# Nanobody changes against a DUF167 domain-containing protein

The target, a DUF167 domain-containing protein from Nitrogeniibacter aestuarii: MQVSADEVVLRLHIQPGAKTSGFAGRHGDAMKLRLAAPPVDGKANKALLAYLADFCGLPKSRVELVSGHTSRAKRVRLSGLSVSGLERLKDLD

The starting nanobody, numbered sequentially along its chain: QVQLQESGGGLVMTGGSLRLSCAVSGRTSNIGAMAWFRQAPGKEREFVSGMGWGSGSTYSADSVKDRFTISRDKTKNTVYLQMNSLKPEDTAVYYCAARLPGQIELPIDSEEGYYWGQGTQVTVSS

This is the structural model for those sequences.
Amino acid sequence: MQVSADEVVLRLHIQPGAKTSGFAGRHGDAMKLRLAAPPVDGKANKALLAYLADFCGLPKSRVELVSGHTSRAKRVRLSGLSVSGLERLKDLD
Amino acid sequence: QVQLQESGGGLVMTGGSLRLSCAVSGRTSNIGAMAWFRQAPGKEREFVSGMGWGSGSTYSADSVKDRFTISRDKTKNTVYLQMNSLKPEDTAVYYCAARLPGQIELPIDSEEGYYWGQGTQVTVSS
């Protein structure tokens, strides 16, 4: 059974304004993600969801911002994540 | 650091009900998710029902979703499993499981990352 309860939620701390997007370790209980997007909430959120969709191999429709629309502390739901996609996330530690 | 104690197991007739409880102690202000798993003799442990602690979202395995209900009492750091219409195939050791908050909230039915209780026996007789 690969995905019967396959909604994975990432807890993120976002650092906009970076040169390149990428995961950058921990921030408390959250994953730190540097984001190559201006520090404007709407643009950063769009860039975040697009980055995560690409990283996870998911269509954008399966990547949803659940909370933190105006905060650096964000929770993002990933639906239908493959085994390989989950492994990539786990490897970030 | 997290300790789980199940209670409420026992012997019950087919068609009966039981309510399992699991109290979480230790440094417990930080719960991310709670779940119940079970293991029948000679079988691998399987997911029964789970809950995201903060969100309150629940999910139950198809075999029990119309008969078992997971709930919580945040003030007591306790999760419950109400088990109705019990069948002999529900006979198993039931384990309470808890995850601390983390960066990746894994699927509720994955065993990875859980702290486990000692288990409580549920026996359903005909």

All structures and outcomes here are computed predictions, not measurements.

## The CDR3 loop

The first mutant is G102S+E105G+I108L, in the nanobody's CDR3. The parent sequence has no reliable placement on the target, so these residues have no known partners. The calculation disfavors the mutant. It too lacks a dependable pose, leaving no contacts to explain why.

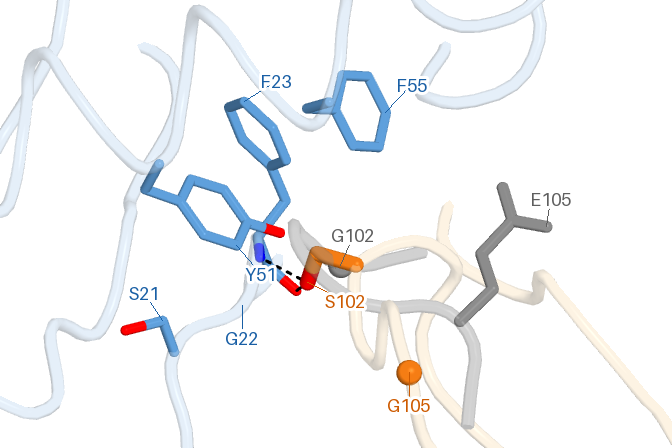
E105G and G102S near target F23, Y51 and F55, with the old binder laid onto the new pose; old side chains are gray, new ones orange and target residues blue. Dashes in these pictures mark polar contacts in a single prediction; the description keeps to bonds found in a majority of the models.

P101T replaces a rigid CDR3 proline that has no assignable contacts. Predicted affinity is essentially unchanged, and the binding mode remains uncertain.

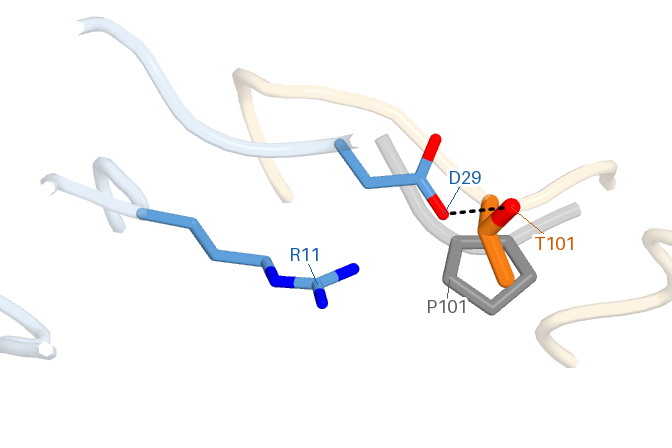
P101T with target R11 and D29.

P101D puts a negative charge at the same position. Predicted affinity decreases. With neither version convincingly docked, no particular target residue can be blamed.

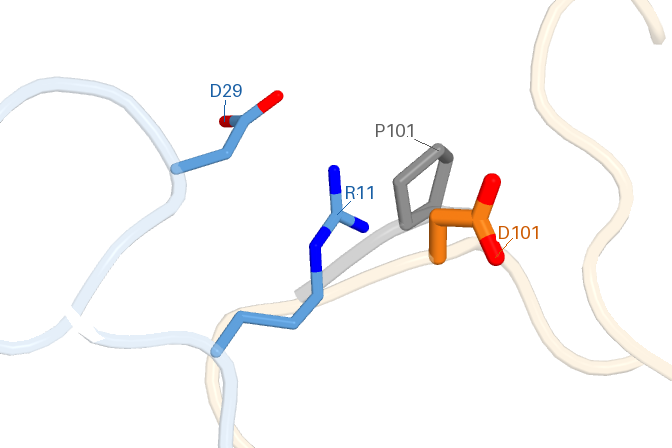
P101D with target R11 and D29.

Q103Y exchanges a CDR3 glutamine, also without known partners, for an aromatic residue. Predicted affinity increases greatly, and this becomes the parent sequence. A defined pose emerges, with Y103 lying against target R26, A30, M31, L92 and D93. Its backbone hydrogen-bonds to the backbones of target R11 and D29, and its side chain to those of target L89, K90 and D93. A broad ring with a polar tip probably anchors the loop.

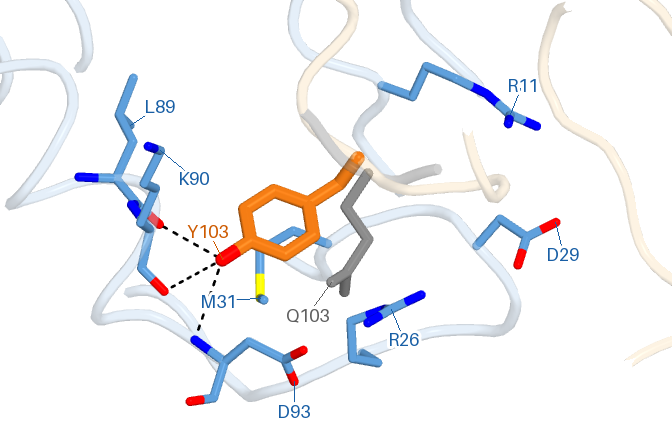
Q103Y with target R11, R26, D29, M31, L89, K90 and D93.

## Positions 103 and 105 and the target's strands

A33T+Y103Q+D109P restores the glutamine in place of that tyrosine and alters A33 in CDR1 and D109 in CDR3, neither of which consistently touches the target. The calculation strongly disfavors it. The defined pose disappears, plausibly because the ring is gone, though the other changes may contribute.

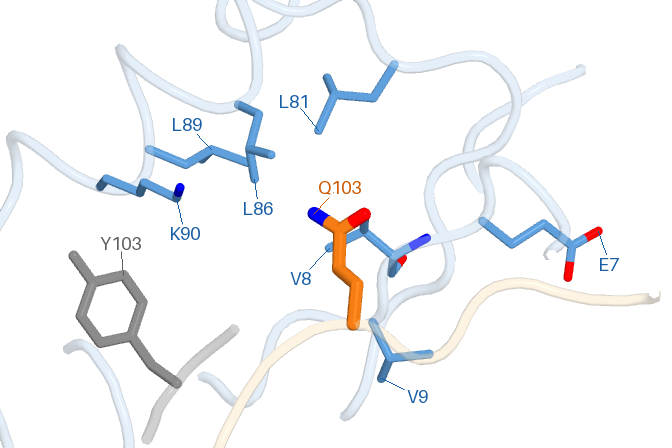
Y103Q, with the mutant laid onto the earlier pose, near target V8, V9, L86 and L89.

E105G+D109P pairs the same proline with a change at E105. This glutamate forms salt bridges with target R11 and R75, rests against target V9 and R11, and hydrogen-bonds backbone to backbone with V9. Predicted affinity decreases sharply, and no reliable pose remains. Glycine removes the charge pairing and may loosen the backbone, but the proline could also distort the loop.

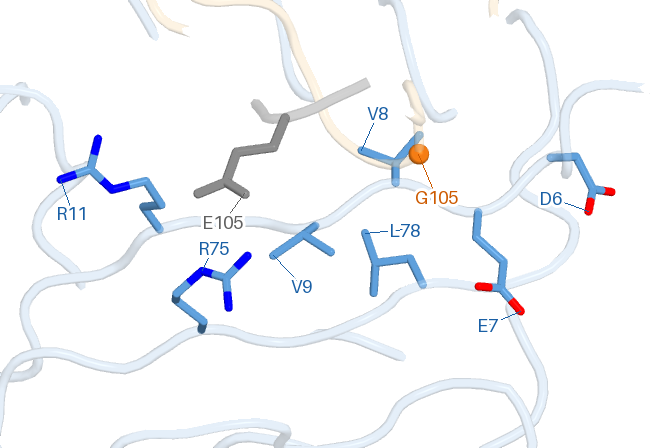
E105G, with the mutant laid onto the earlier pose, near target V9, R11 and R75.

Y103L+D109I puts aliphatic side chains in place of the tyrosine beside target M31 and L92 and the non-contacting aspartate. The result is a large decrease in predicted affinity, with no settled placement. Leucine lacks both the flat ring and the hydroxyl, so hydrophobicity alone may not suffice at 103, although D109I confounds the comparison.

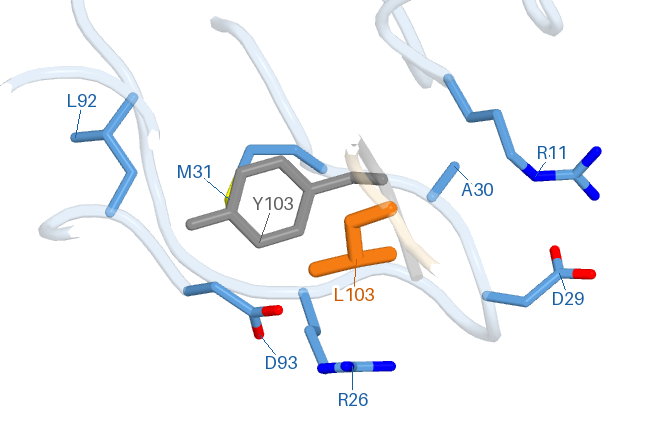
Y103L with target R26, A30, M31, L92 and D93.

## Positions 103 to 107 and the target's helix

I104W enlarges a nanobody side chain that sits against the helical target residues L86, L89 and K90. This single change is strongly disfavored by the calculation. The complex loses its defined pose, suggesting that the bulky indole does not fit there.

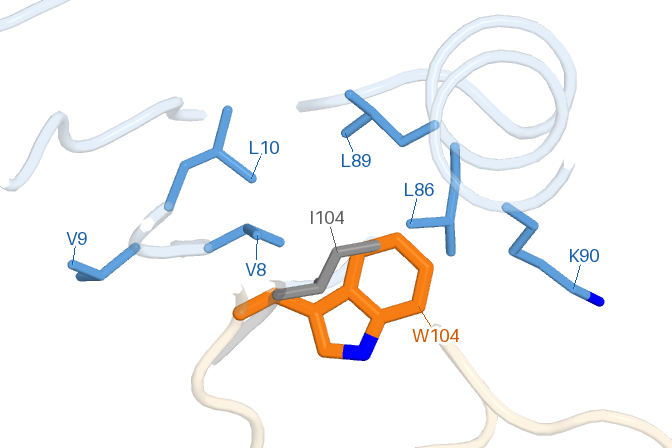
I104W with target V8, L10, L86, L89 and K90.

I104M offers the same helical patch a flexible, unbranched side chain. Predicted affinity decreases. M104 keeps target L89 and K90 but trades L86 for V8, against which nanobody L106 now also packs. Methionine evidently fits, but isoleucine may fill this space better in this parent.

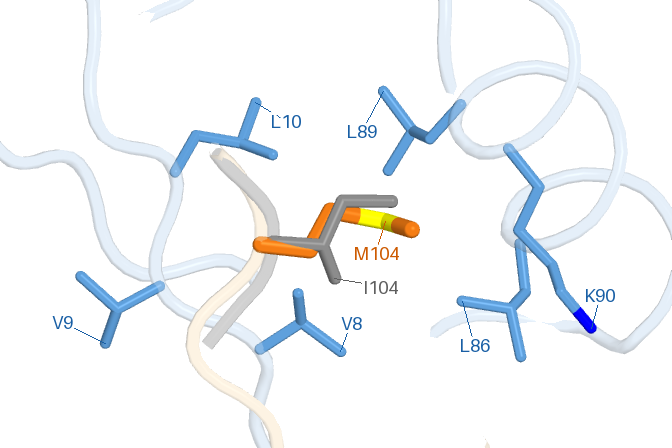
I104M with target V8, L86, L89 and K90.

Y103Q+P107S+D109P changes the tyrosine that reaches the helix backbone, a proline resting on target A5 and E7, and the non-contacting D109. The calculation disfavors this mutant by a wide margin. It cannot be placed reliably, which again fits a need for the ring at 103 without isolating it.

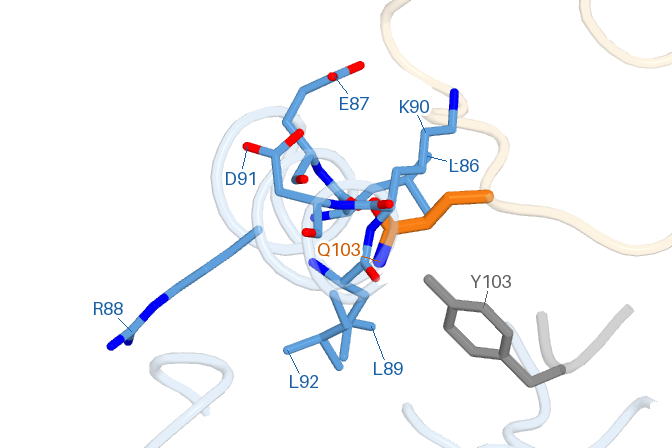
Y103Q, with the mutant laid onto the earlier pose, near target L86, L89, K90 and L92.

Y103W+I104M+L106F alters the tyrosine beside target M31 and L92, the isoleucine on the helix, and a leucine that only grazes target V8. Predicted affinity increases, and all three changes pass into the parent sequence.

W103 adds packing against target L10, L12 and L89, keeps the backbone bonds to R11 and D29, and hydrogen-bonds to D93. M104 meets target L10, L89 and K90, while F106 covers target V8 and L86. Elsewhere, nanobody E112 gains target L86 and nanobody P101 loses target D29. Fuller hydrophobic burial is the likely reason for the gain. No single change can take the credit, particularly as I104M was disfavored alone.

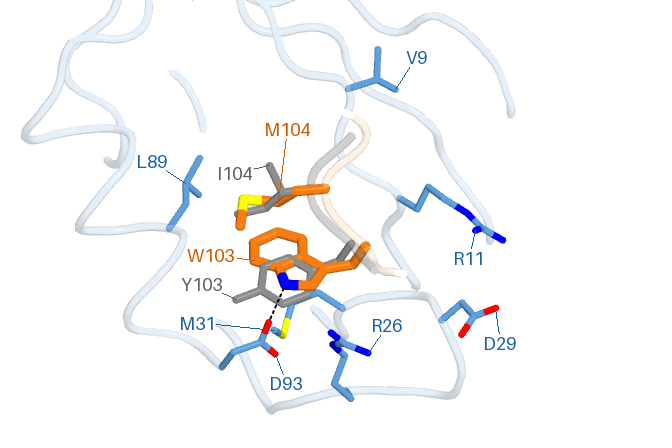
Y103W and I104M with target R11, R26, M31, L89 and D93.

W103Q+D109V removes the indole from among target L10, L12, L89 and L92 and changes the aspartate that lacks a steady partner. Predicted affinity decreases steeply. A pose survives, with Q103 against target R26, A30 and M31, hydrogen-bonded to the backbones of R11 and A30. Nanobody M104 gains target M31, and V109 finds no stable contact. Glutamine reaches none of those leucines, which probably accounts for much of the loss.

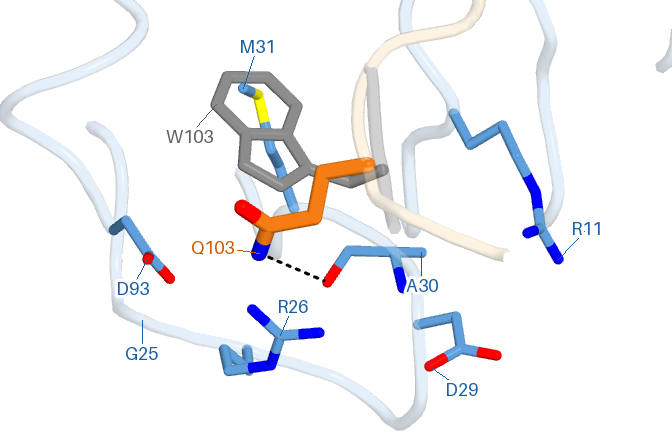
W103Q with target R11, R26, A30 and M31.

## Position 112 and the target's N-terminal segment

G32A+E112P changes a CDR1 glycine with no lasting target contact and a CDR3 glutamate that touches target L86 and forms a salt bridge with target K90. The calculation favors the pair, which joins the parent sequence. P112 gives up the salt bridge but packs against target V3, A5 and L86, and nanobody F106 now reaches A5 too. Extra nonpolar contact and a stiffer loop may outweigh the lost charge pair. A32 stays clear of the target, though an indirect effect remains possible.

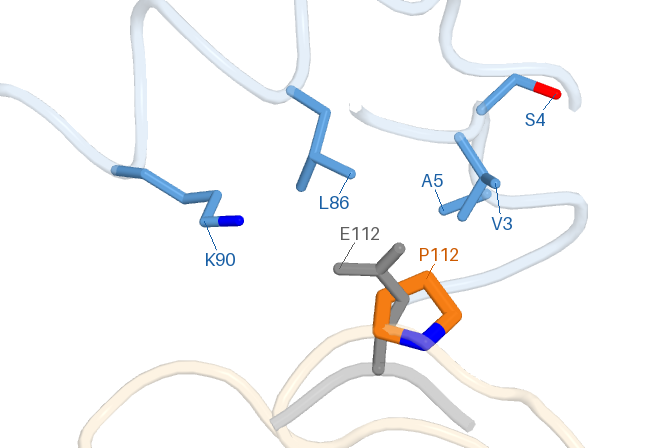
E112P with target V3, A5, L86 and K90.

## The CDR3 stretch from 102 to 107

W103I+P107N replaces the tryptophan among the target's leucines and the proline against target E7. A large decrease in predicted affinity follows. I103 still touches target L10 but misses L12, L89 and L92, and the hydrogen bonds to D29 and D93 are gone. N107 only brushes target E7, and nanobody M104 loses target L10. Isoleucine seems too small to span the site, though the asparagine may share the blame.

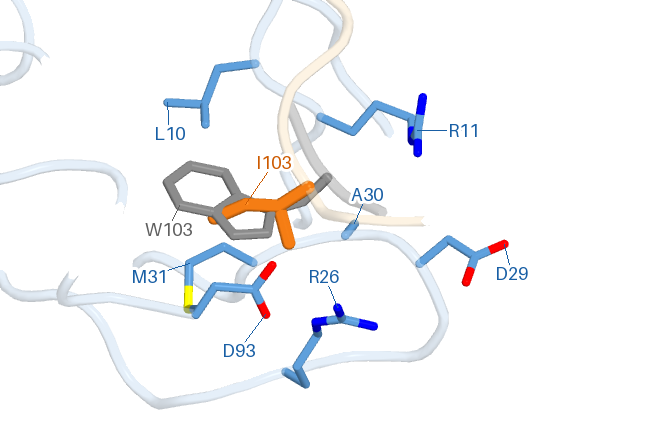
W103I with target L10, R26, A30, M31 and D93.

W103D+E105M+F106G changes that tryptophan, the glutamate paired with target R11 and R75, and the phenylalanine over target A5, V8 and L86. It is heavily disfavored by the calculation, and no dependable pose is found. Both rings and the salt bridges go at once, and the new aspartate may also be repelled by target D29 and D93.

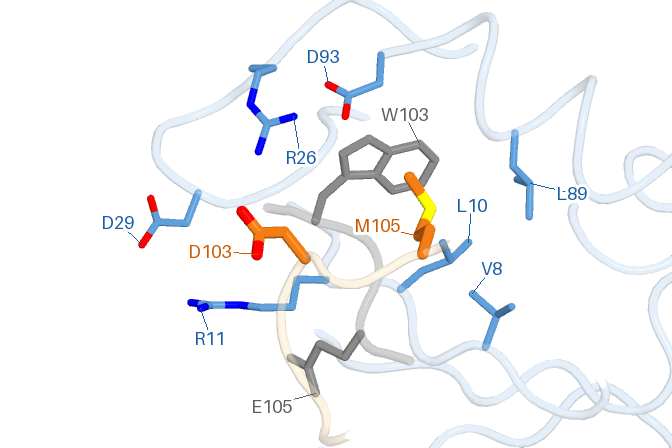
W103D and E105M with target L10, R11, D29, L89 and D93.

W103I+E105L+F106S revisits the same residues and their partners, with aliphatic side chains at 103 and 105 and a small polar one at 106. Predicted affinity again decreases greatly, and the pose is lost. Since I103 retained a pose alongside P107N, the changes at 105 and 106 probably add damage of their own.

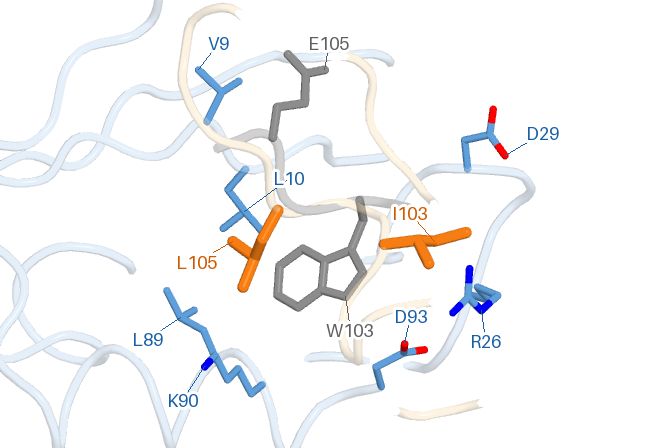
W103I and E105L with target V9, L10, R26, L89 and D93.

G102S+M104K alters a glycine in glancing contact with target R11, R26 and D29, and the methionine against target V8, L10, L89 and K90. The calculation strongly disfavors it, giving no trustworthy placement. Lysine would put a charge in a largely nonpolar patch beside target K90, while serine may restrict a turn that needs glycine.

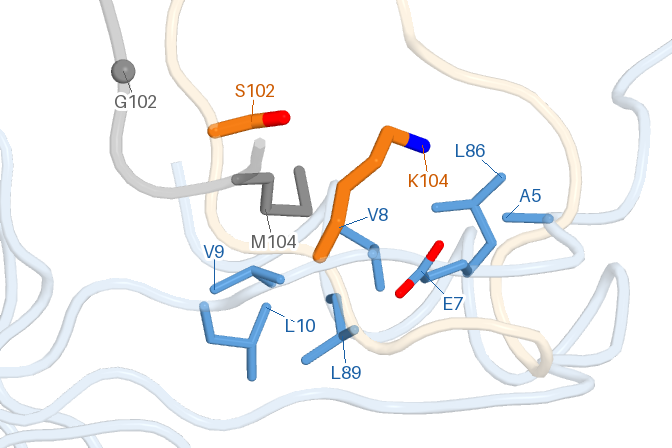
M104K and G102S, with the mutant laid onto the earlier pose, near target V8, L10, L86 and L89.

P107K swaps the proline against target E7 for a positively charged residue. Predicted affinity stays about level, and the parent sequence is kept. K107 packs against E7 without forming a salt bridge, so opposite charges in proximity appear to add little here.

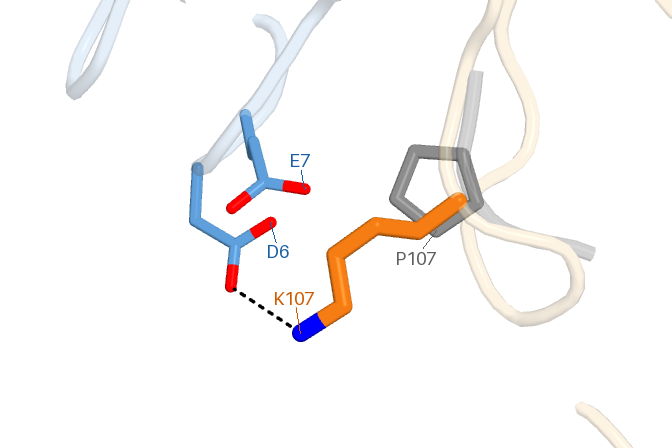
P107K with target D6 and E7.

## The whole interface

The best design carries G32A+Q103W+I104M+L106F+E112P. Its predicted affinity is far above that of the start, and its modelled interface is moderately confident.

Its sequence: QVQLQESGGGLVMTGGSLRLSCAVSGRTSNIAAMAWFRQAPGKEREFVSGMGWGSGSTYSADSVKDRFTISRDKTKNTVYLQMNSLKPEDTAVYYCAARLPGWMEFPIDSEPGYYWGQGTQVTVSS

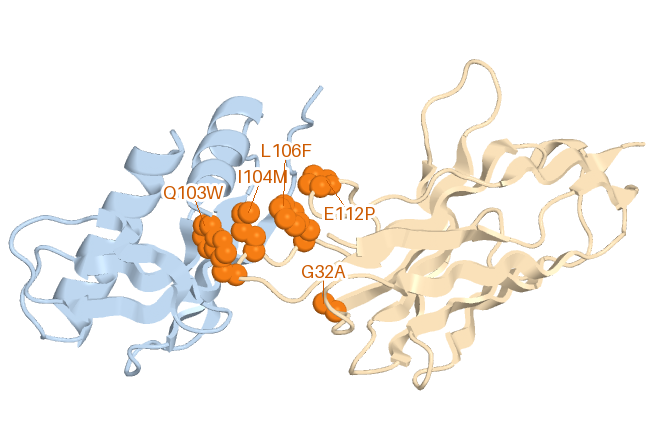
The final complex, with the target pale blue, the binder pale orange and side chains that differ from the start as orange spheres.

The predictions favor a CDR3 that lies along the target's V9 to R11 strand and fills the hydrophobic space between strands and helix. Nanobody position 103 is central and calls for a large aromatic able to donate a hydrogen bond. Tyrosine is the only single change to bring a gain, and tryptophan reaches target L10, L12, L89 and L92. Position 104 suits a medium-sized hydrophobic side chain, either isoleucine or, alongside W103 and F106, methionine.

The favored design also keeps glutamate at 105, facing target R11 and R75, and covers target V3, A5, V8 and L86 with F106 and P112, though none of these was tested alone. Position 107 accepts proline or lysine.

The calculation disfavors tryptophan at 104, and mutants with a non-aromatic residue at 103, lysine at 104, no acid at 105 or a small residue at 106. Every mutant altering G102 or D109 is also disfavored, but always in company with other changes, so their own roles remain open.